Side-chain replacements in a nanobody against an archaeal YhbY family RNA-binding protein

The target, a YhbY family RNA-binding protein from Archaea: MSREFKPSVRIGKTGLTDGITEEIKGQLKSRILVKIKMNKGIYDREARIQIWEHLEQETGATLVMSRGNVGVLWLN

The starting nanobody, numbered sequentially along its chain: QVQLVESGGGLVQAGGSLRLSCAASGSISSTYDMGWYRQAPGKQRELVAAIEDDGTINYADSVKGRFTISRDNAKNTVYLQMNSLKPGDTAVYYCNLSDLGGFPPEDYWGQGTQVTVSS

Computed backbone of the complex, before any changes:
Amino acid sequence: MSREFKPSVRIGKTGLTDGITEEIKGQLKSRILVKIKMNKGIYDREARIQIWEHLEQETGATLVMSRGNVGVLWLN
Amino acid sequence: QVQLVESGGGLVQAGGSLRLSCAASGSISSTYDMGWYRQAPGKQRELVAAIEDDGTINYADSVKGRFTISRDNAKNTVYLQMNSLKPGDTAVYYCNLSDLGGFPPEDYWGQGTQVTVSS
Repeated sequence: MSREFKPSVRIGKTGLTDGITEEIKGQLKSRILVKIKMNKGIYDREARIQIWEHLEQETGATLVMSRGNVGVLWLN
Repeated sequence: QVQLVESGGGLVQAGGSLRLSCAASGSISSTYDMGWYRQAPGKQRELVAAIEDDGTINYADSVKGRFTISRDNAKNTVYLQMNSLKPGDTAVYYCNLSDLGGFPPEDYWGQGTQVTVSS
């Protein structure tokens, strides 16, 4: 697939802050899918899994795809 | 499809320097990051340095102050200047490109270049 679907939210060294979580909630109200990027080399696999689980719990969205440091949330 | 071509590895004495290059070619979206990883025998692959899509740079603690990552966006090329090399830096160094605009996003890896630091 050559179509671009750019990340619209970044989780950097400071972690998954309340501000980032609220931004994701806001985007999910106006978008079908929200793509989230975690910066390289900061989060190991277990930490990434925990971040995705926390986001699903806090936003009510479903993680419909993840690859490496990138995931996509969908709110039905 | 993205291809990564690494160069610049070799054998150097401790205290020496090497400069690694990685040129990316092929169909790359407008949003991607690049980085260098390394893997020593018997160890897991670890991040050495990364340049994120927004220009943010991150280094492993073990290389801070000695290694410098840089990028030539016009050539889709990333460099790793390695100074004050130590035997513990001996590893195969891999270039990585994460194409963030795809669906799904894609990771690409080079074949690796050996860096050997003798005491």

All structures and binding effects described here come from prediction rather than measurement.

The first mutant, T31I+D54N, leaves predicted affinity about unchanged. In CDR1, Ile31 rests against target Lys6, which threonine only grazes. In CDR2, Asn54 stays against target Arg10 but, being neutral, gives up the salt bridge. Binder Glu52 now pairs with that arginine, which may offset the loss. The starting design remains the parent sequence.

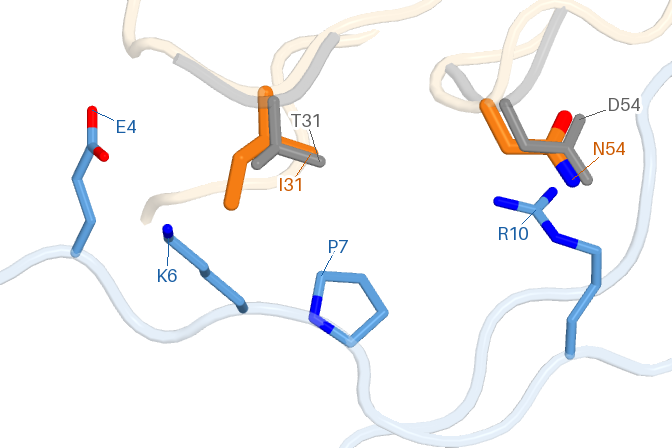
T31I+D54N near target Glu4, Lys6, Pro7 and Arg10, with old side chains gray, new ones orange and target residues blue. In every panel, a dashed line is a polar contact in that particular model; the text follows the consensus of the predictions, so the two can differ.

D54N+S98E also performs much like the parent sequence in silico. In CDR3, Ser98 hydrogen-bonds to target Lys40, whereas the longer, charged Glu98 forms a salt bridge with it and adds hydrogen bonds to target Asn69. Meanwhile Asn54 nearly loses touch with target Arg10, so gains and losses may cancel.

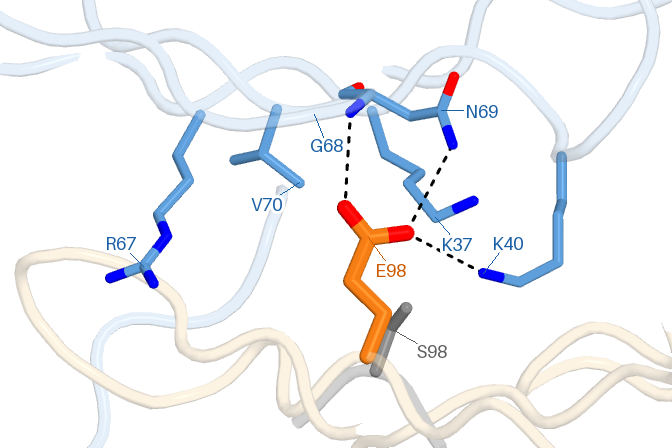
S98E with target Lys37, Lys40, Arg67 and Asn69.

With S98E+P104S, predicted affinity rises sharply. Glu98 again pairs with target Lys40. Pro104 in CDR3 lies against target Met65 and Arg67, while serine keeps only the methionine contact. Removing the rigid proline ring may let the loop settle more favorably, but neither replacement is tested alone. Both are carried forward in the new parent sequence.

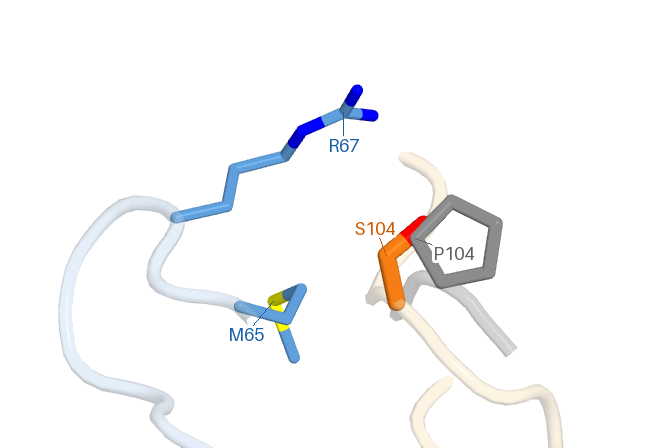
P104S beside target Met65 and Arg67.

D33E+G102V underperforms in silico. Glu33 in CDR1 keeps the salt bridges that aspartate makes with target Lys37 and Lys40, and Val102 in CDR3 keeps the glycine's backbone hydrogen bond to target Lys35. Nearby, binder Pro105 loses contact with target Arg67. The preserved bonds do little to explain the decline, though either larger side chain could strain the fit.

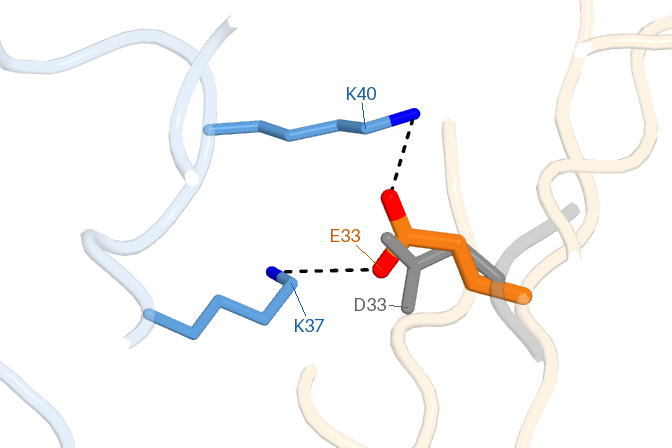
D33E with target Lys37 and Lys40.

Predicted affinity falls for S29L+G102F. Phe102 reaches the hydrophobic target residues Met65 and Val72, but the backbone bond to target Lys35 disappears and the nanobody shifts its pose. In CDR1, Leu29 loses the serine's contact with target Glu4, and binder Ser30 and Thr31 lose their hydrogen bonds to it. The added hydrophobic contact apparently cannot repay these losses.

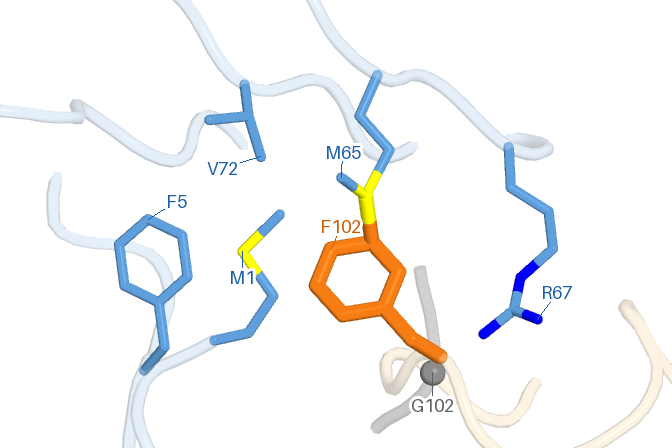
G102F near target Phe5, Met65 and Val72, with the old binder laid onto the new pose.

T31K+G102Y underperforms the parent sequence by a wide margin in silico. Lys31 loses the threonine's hydrogen bond to target Glu4 and lies against target Lys6, where like charges may repel. Tyr102 retains the backbone bond to target Lys35 and touches target Ser2. Either the new charge or the bulky ring could be responsible.

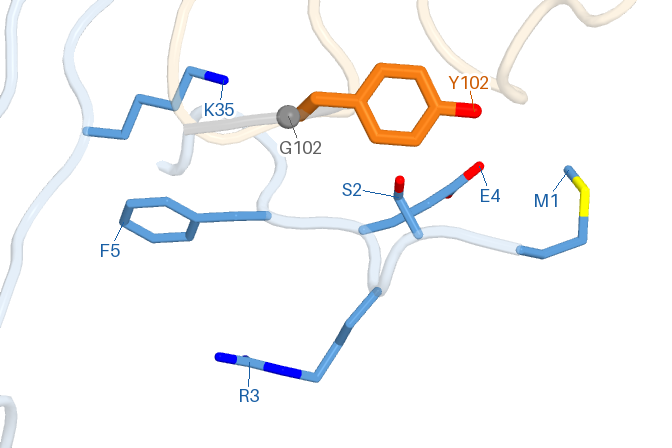
G102Y near target Ser2, Phe5 and Lys35.

L100I+G102R makes little difference to predicted affinity. Ile100 in CDR3 preserves the leucine's contact with target Lys37 and adds one with target Pro7, while both replaced positions keep their backbone bonds to target Lys35. Position 102 can therefore accommodate a long side chain, at least alongside Ile100. Neither replacement is kept.

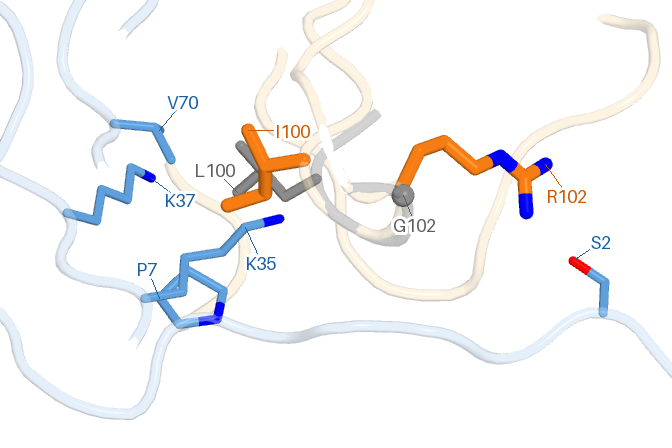
L100I+G102R with target Pro7, Lys35 and Lys37.

For D54N+S104E, predicted affinity holds roughly steady. Glu104 keeps the serine's contact with target Met65 and adds a salt bridge to target Arg67, while Asn54 surrenders the one to target Arg10. One ion pair is exchanged for another, plausibly for no net gain.

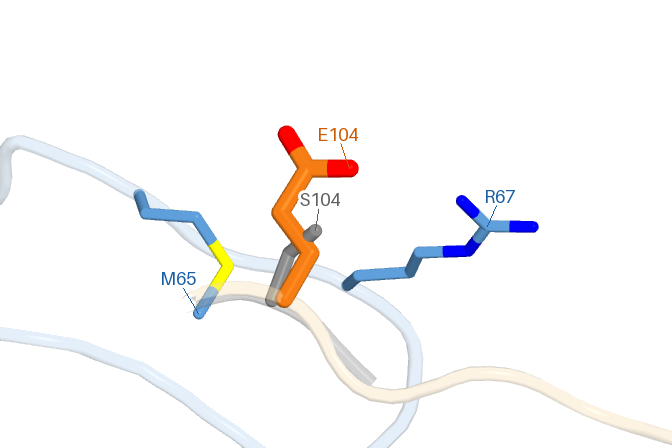
S104E with target Met65 and Arg67.

D54N+S104G underperforms in silico. Asn54 again touches target Arg10 without a salt bridge, but Gly104 only brushes target Met65 and Lys35. This mutant differs from the previous one only at position 104, so glycine is the less favorable residue there, perhaps because it offers no side chain to the methionine and loosens the loop.

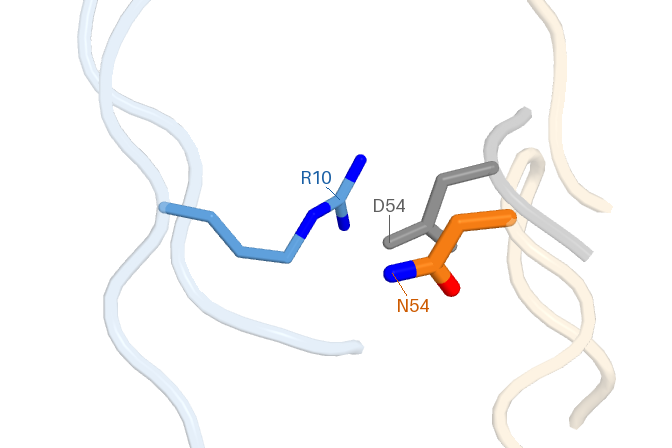
D54N beside target Arg10.

E52L+S104R lowers predicted affinity. Glu52 in CDR2 pairs with target Arg10 and Lys37 and hydrogen-bonds to the backbone of target Lys40. Leucine can do none of this and merely leans on the arginine, while binder Asp33 switches from Lys40 to Arg10. Arg104 still touches target Met65. Disruption of the charged network is a likely cause, although the added positive charge may contribute.

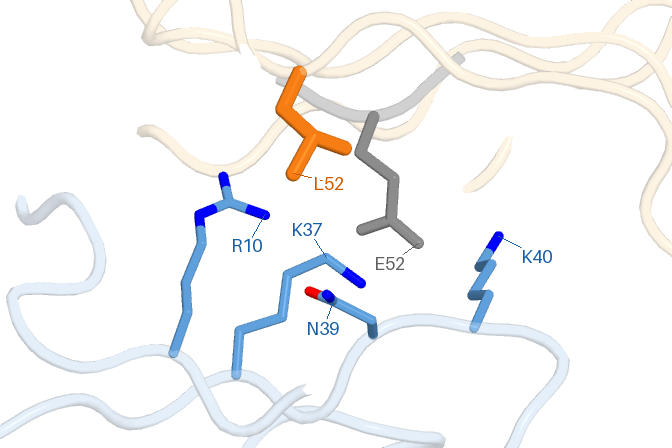
E52L with target Arg10, Lys37, Asn39 and Lys40.

T31I+M34Q outperforms the parent sequence in silico. Ile31 trades the threonine's hydrogen bond to target Glu4 for nonpolar contact with Glu4 and Lys6, whose side chains contain hydrocarbon stretches. Gln34 in CDR1 just reaches target Lys40, where methionine has no stable contact. Binder Tyr37, Leu47 and Ala50 also close against target Lys40 and Gly41, suggesting a snugger fit. The pair joins the parent sequence, with credit unresolved.

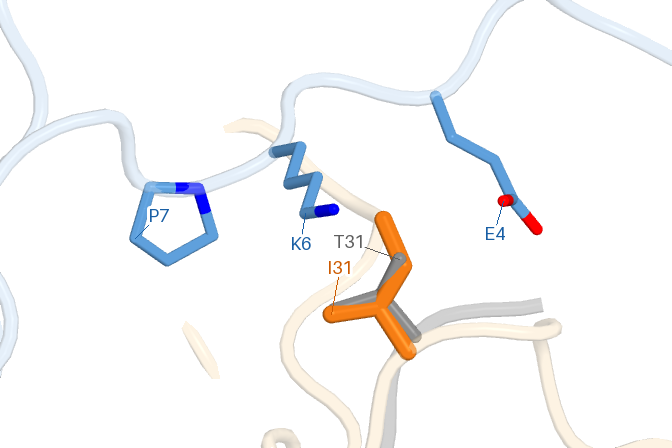
T31I with target Glu4, Lys6 and Pro7.

Predicted affinity falls steeply with G101N+G102E. These CDR3 positions retain their backbone bonds to target Phe5 and Lys35, and Asn101 adds contact with target Glu4, but binder Ser30 loses its backbone bond to that glutamate. So small a contact change hardly explains the drop. Replacing both glycines may make the loop's conformation harder to adopt.

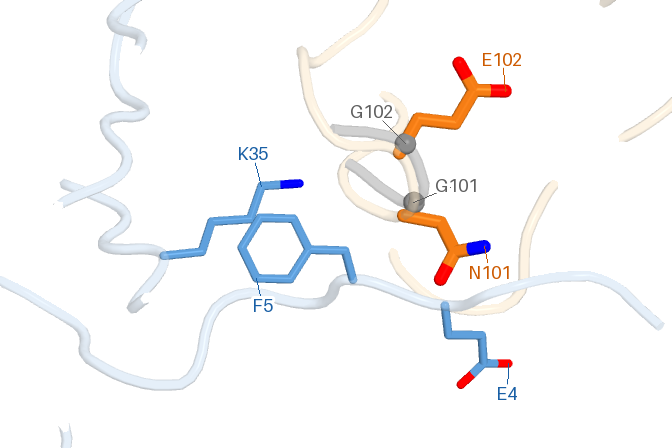
G101N+G102E near target Glu4, Phe5 and Lys35.

With D53F+D54N, predicted affinity rises. Both CDR2 aspartates give up salt bridges to target Arg10. Phe53 instead lies against target Pro7 and Lys37, whose ring and aliphatic stem suit an aromatic face, and Asn54 hydrogen-bonds to the arginine. Binder Glu52 still supplies a countercharge, which may make the aspartates dispensable. Binder Asn58 also gains a bond to the backbone of target Lys40. This mutant becomes the parent sequence.

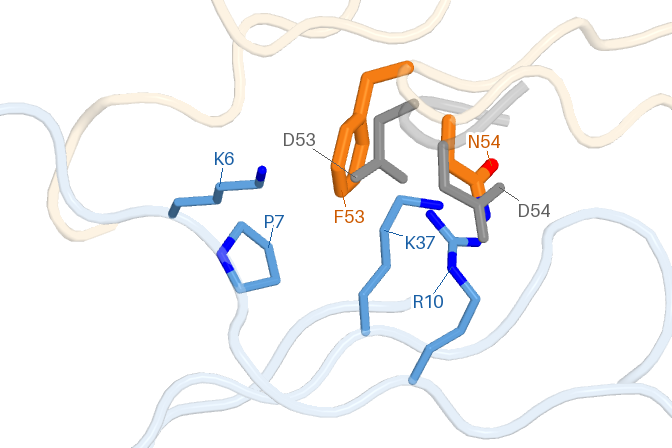
D53F+D54N with target Pro7, Arg10 and Lys37.

I31T+F53D, which restores two starting residues, underperforms in silico. Thr31 touches target Lys6 but not Glu4. Asp53 regains its salt bridge to target Arg10 while abandoning Pro7 and Lys37, and binder Asn54 loses its hydrogen bond to the arginine. Taken together, the two hydrophobic side chains appear more useful than the polar originals.

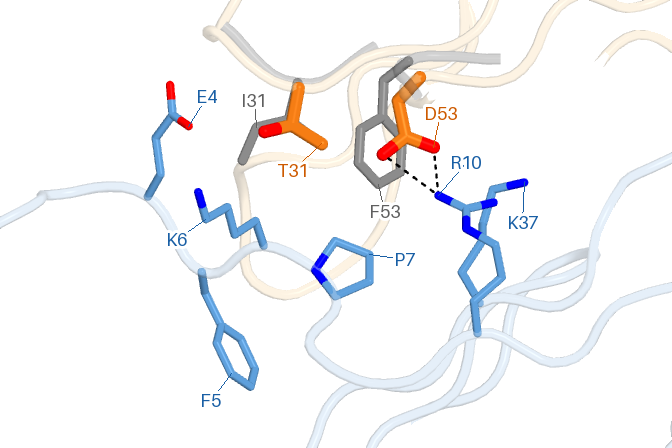
I31T+F53D with target Glu4, Lys6, Pro7, Arg10 and Lys37.

N54T+L100G brings a large fall in predicted affinity. Thr54 touches target Arg10 without the asparagine's hydrogen bond. Gly100 keeps the backbone bond to target Lys35 but loses the leucine's contact with target Lys37. Binder Glu52 and Phe53 also lose their hold on Lys37, although Glu98 now pairs with it. Leu100 may help position this lysine for its other partners.

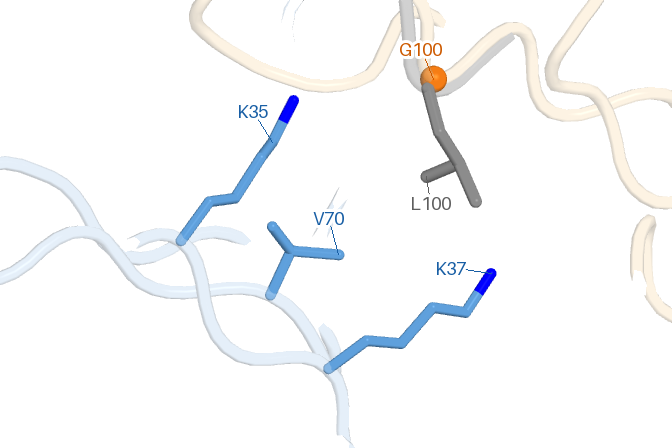
L100G near target Lys35, Lys37 and Val70.

D33H+G101N underperforms badly in silico, and no reliable binding arrangement emerges, so the new contacts cannot be read. In the parent sequence, Asp33 pairs with target Lys37 and Lys40, a role that a mostly neutral histidine is unlikely to fill. Gly101 bonds to the backbone of target Phe5, and its replacement by asparagine also features in an earlier steep decline, so both changes are suspect.

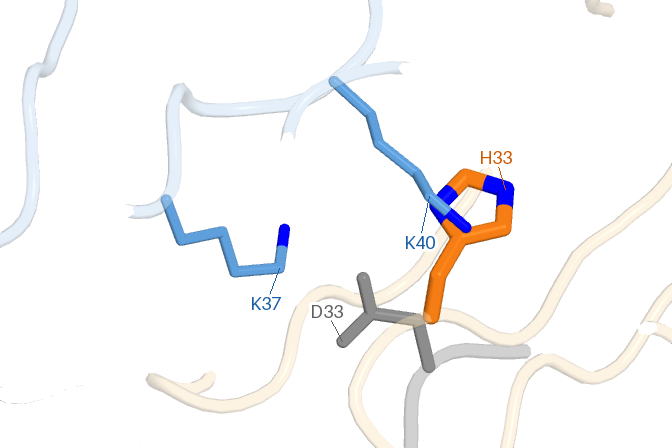
D33H near target Lys37 and Lys40, with the mutant laid onto the earlier design's pose.

For F53L+N58A, predicted affinity falls a long way. Leu53 only skims target Lys6, Pro7 and Arg10, lacking the phenylalanine's close fit against Pro7 and Lys37. Ala58 cannot make the asparagine's hydrogen bonds to the backbone of target Lys40 and Gly41, and binder Asn54 loses its bond to Arg10. CDR2 seems to loosen at several points together.

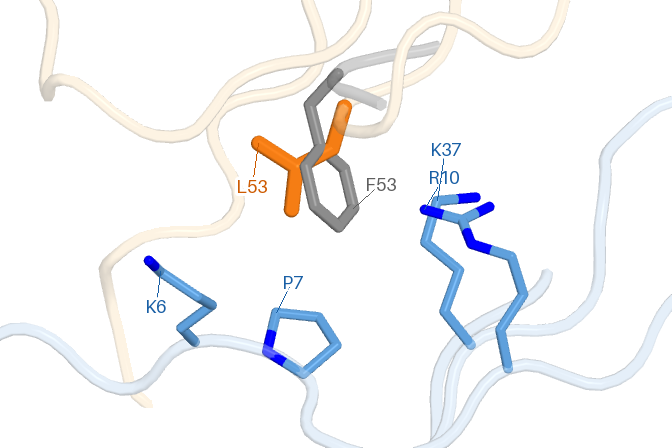
F53L with target Lys6, Pro7, Arg10 and Lys37.

S30K+F103Y performs far below the parent sequence in silico. Lys30 keeps the backbone bond to target Glu4 but loses the serine's side-chain bond, and forms no salt bridge despite its opposite charge. Tyr103 in CDR3 meets the same target residues as phenylalanine: Phe5, Met65 and Val72. Placing a hydroxyl in this hydrophobic patch may be costly, though the two effects cannot be separated.

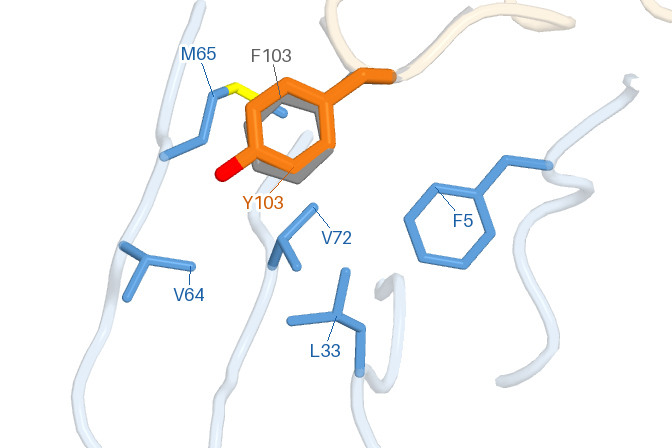
F103Y among target Phe5, Leu33, Met65 and Val72.

Predicted affinity falls markedly with F53Y+P105L. Tyr53 hydrogen-bonds to target Arg10 and still touches Lys37, but leaves Pro7. Leu105 in CDR3 keeps the proline's contacts with target Met65, Arg67 and Val70 and adds Ser66. Elsewhere, binder Phe103 loses target Met65 and binder Asp33 loses its salt bridge to target Lys40. The new contacts may come at the expense of more valuable ones.

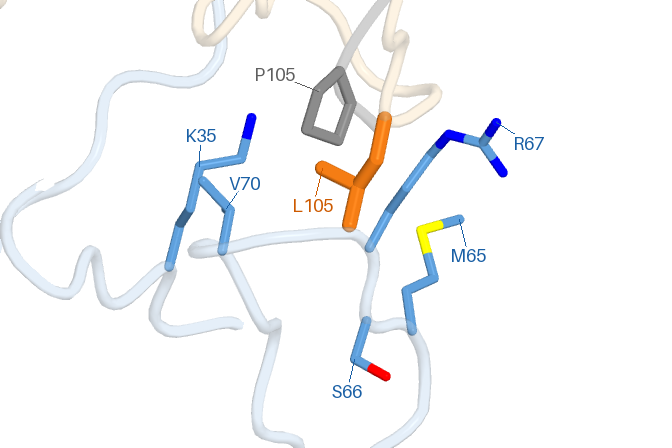
P105L with target Met65, Ser66, Arg67 and Val70.

The best design overall is the parent sequence established by D53F+D54N, carrying T31I+M34Q+D53F+D54N+S98E+P104S. It far outperforms the starting nanobody in silico, and its interface is predicted with confidence.

Its sequence: QVQLVESGGGLVQAGGSLRLSCAASGSISSIYDQGWYRQAPGKQRELVAAIEFNGTINYADSVKGRFTISRDNAKNTVYLQMNSLKPGDTAVYYCNLEDLGGFSPEDYWGQGTQVTVSS

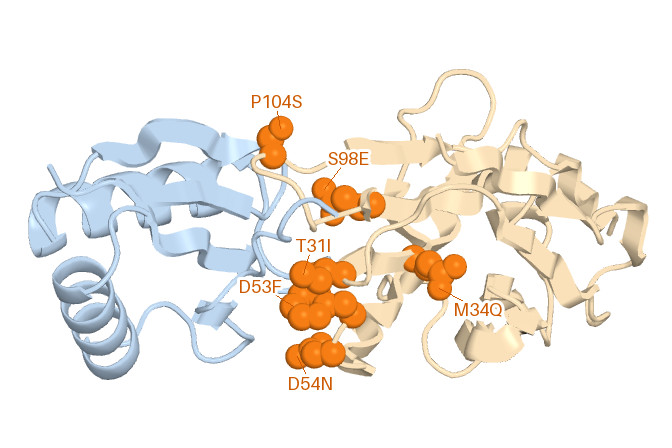
The final complex, with the target pale blue, the binder pale orange and side chains that differ from the start as orange spheres.

Against this target, the predictions favor acidic side chains at binder positions 33, 52 and 98, facing the basic cluster of target Arg10, Lys37 and Lys40. Around that core they favor nonpolar cover: binder Phe53 over target Pro7 and Lys37, leucine or isoleucine at 100 against Lys37, and Ile31, introduced together with Gln34, along target Glu4 and Lys6. Binder Phe103 and Pro105 serve the hydrophobic patch of target Phe5, Met65, Val70 and Val72, with serine or glutamate acceptable at 104.

Hydrogen bonds complete the modelled interface: binder Ser30 to target Glu4, Asn54 to target Arg10, Asn58 to the target backbone at Lys40 and Gly41, and the binder backbone at 100 to 102 to target Phe5 and Lys35. Glycine is the safest choice at 101 and 102, although arginine is tolerated at 102 in one mutant.

The predictions disfavor mutants that remove the acids at 33 or 52, put lysine at 30 or 31, strip the side chain from 58, 100 or 104, add a hydroxyl to either interface phenylalanine, or put leucine at 53 or 105. Because every mutant carries two replacements, these preferences are inferences from pairs.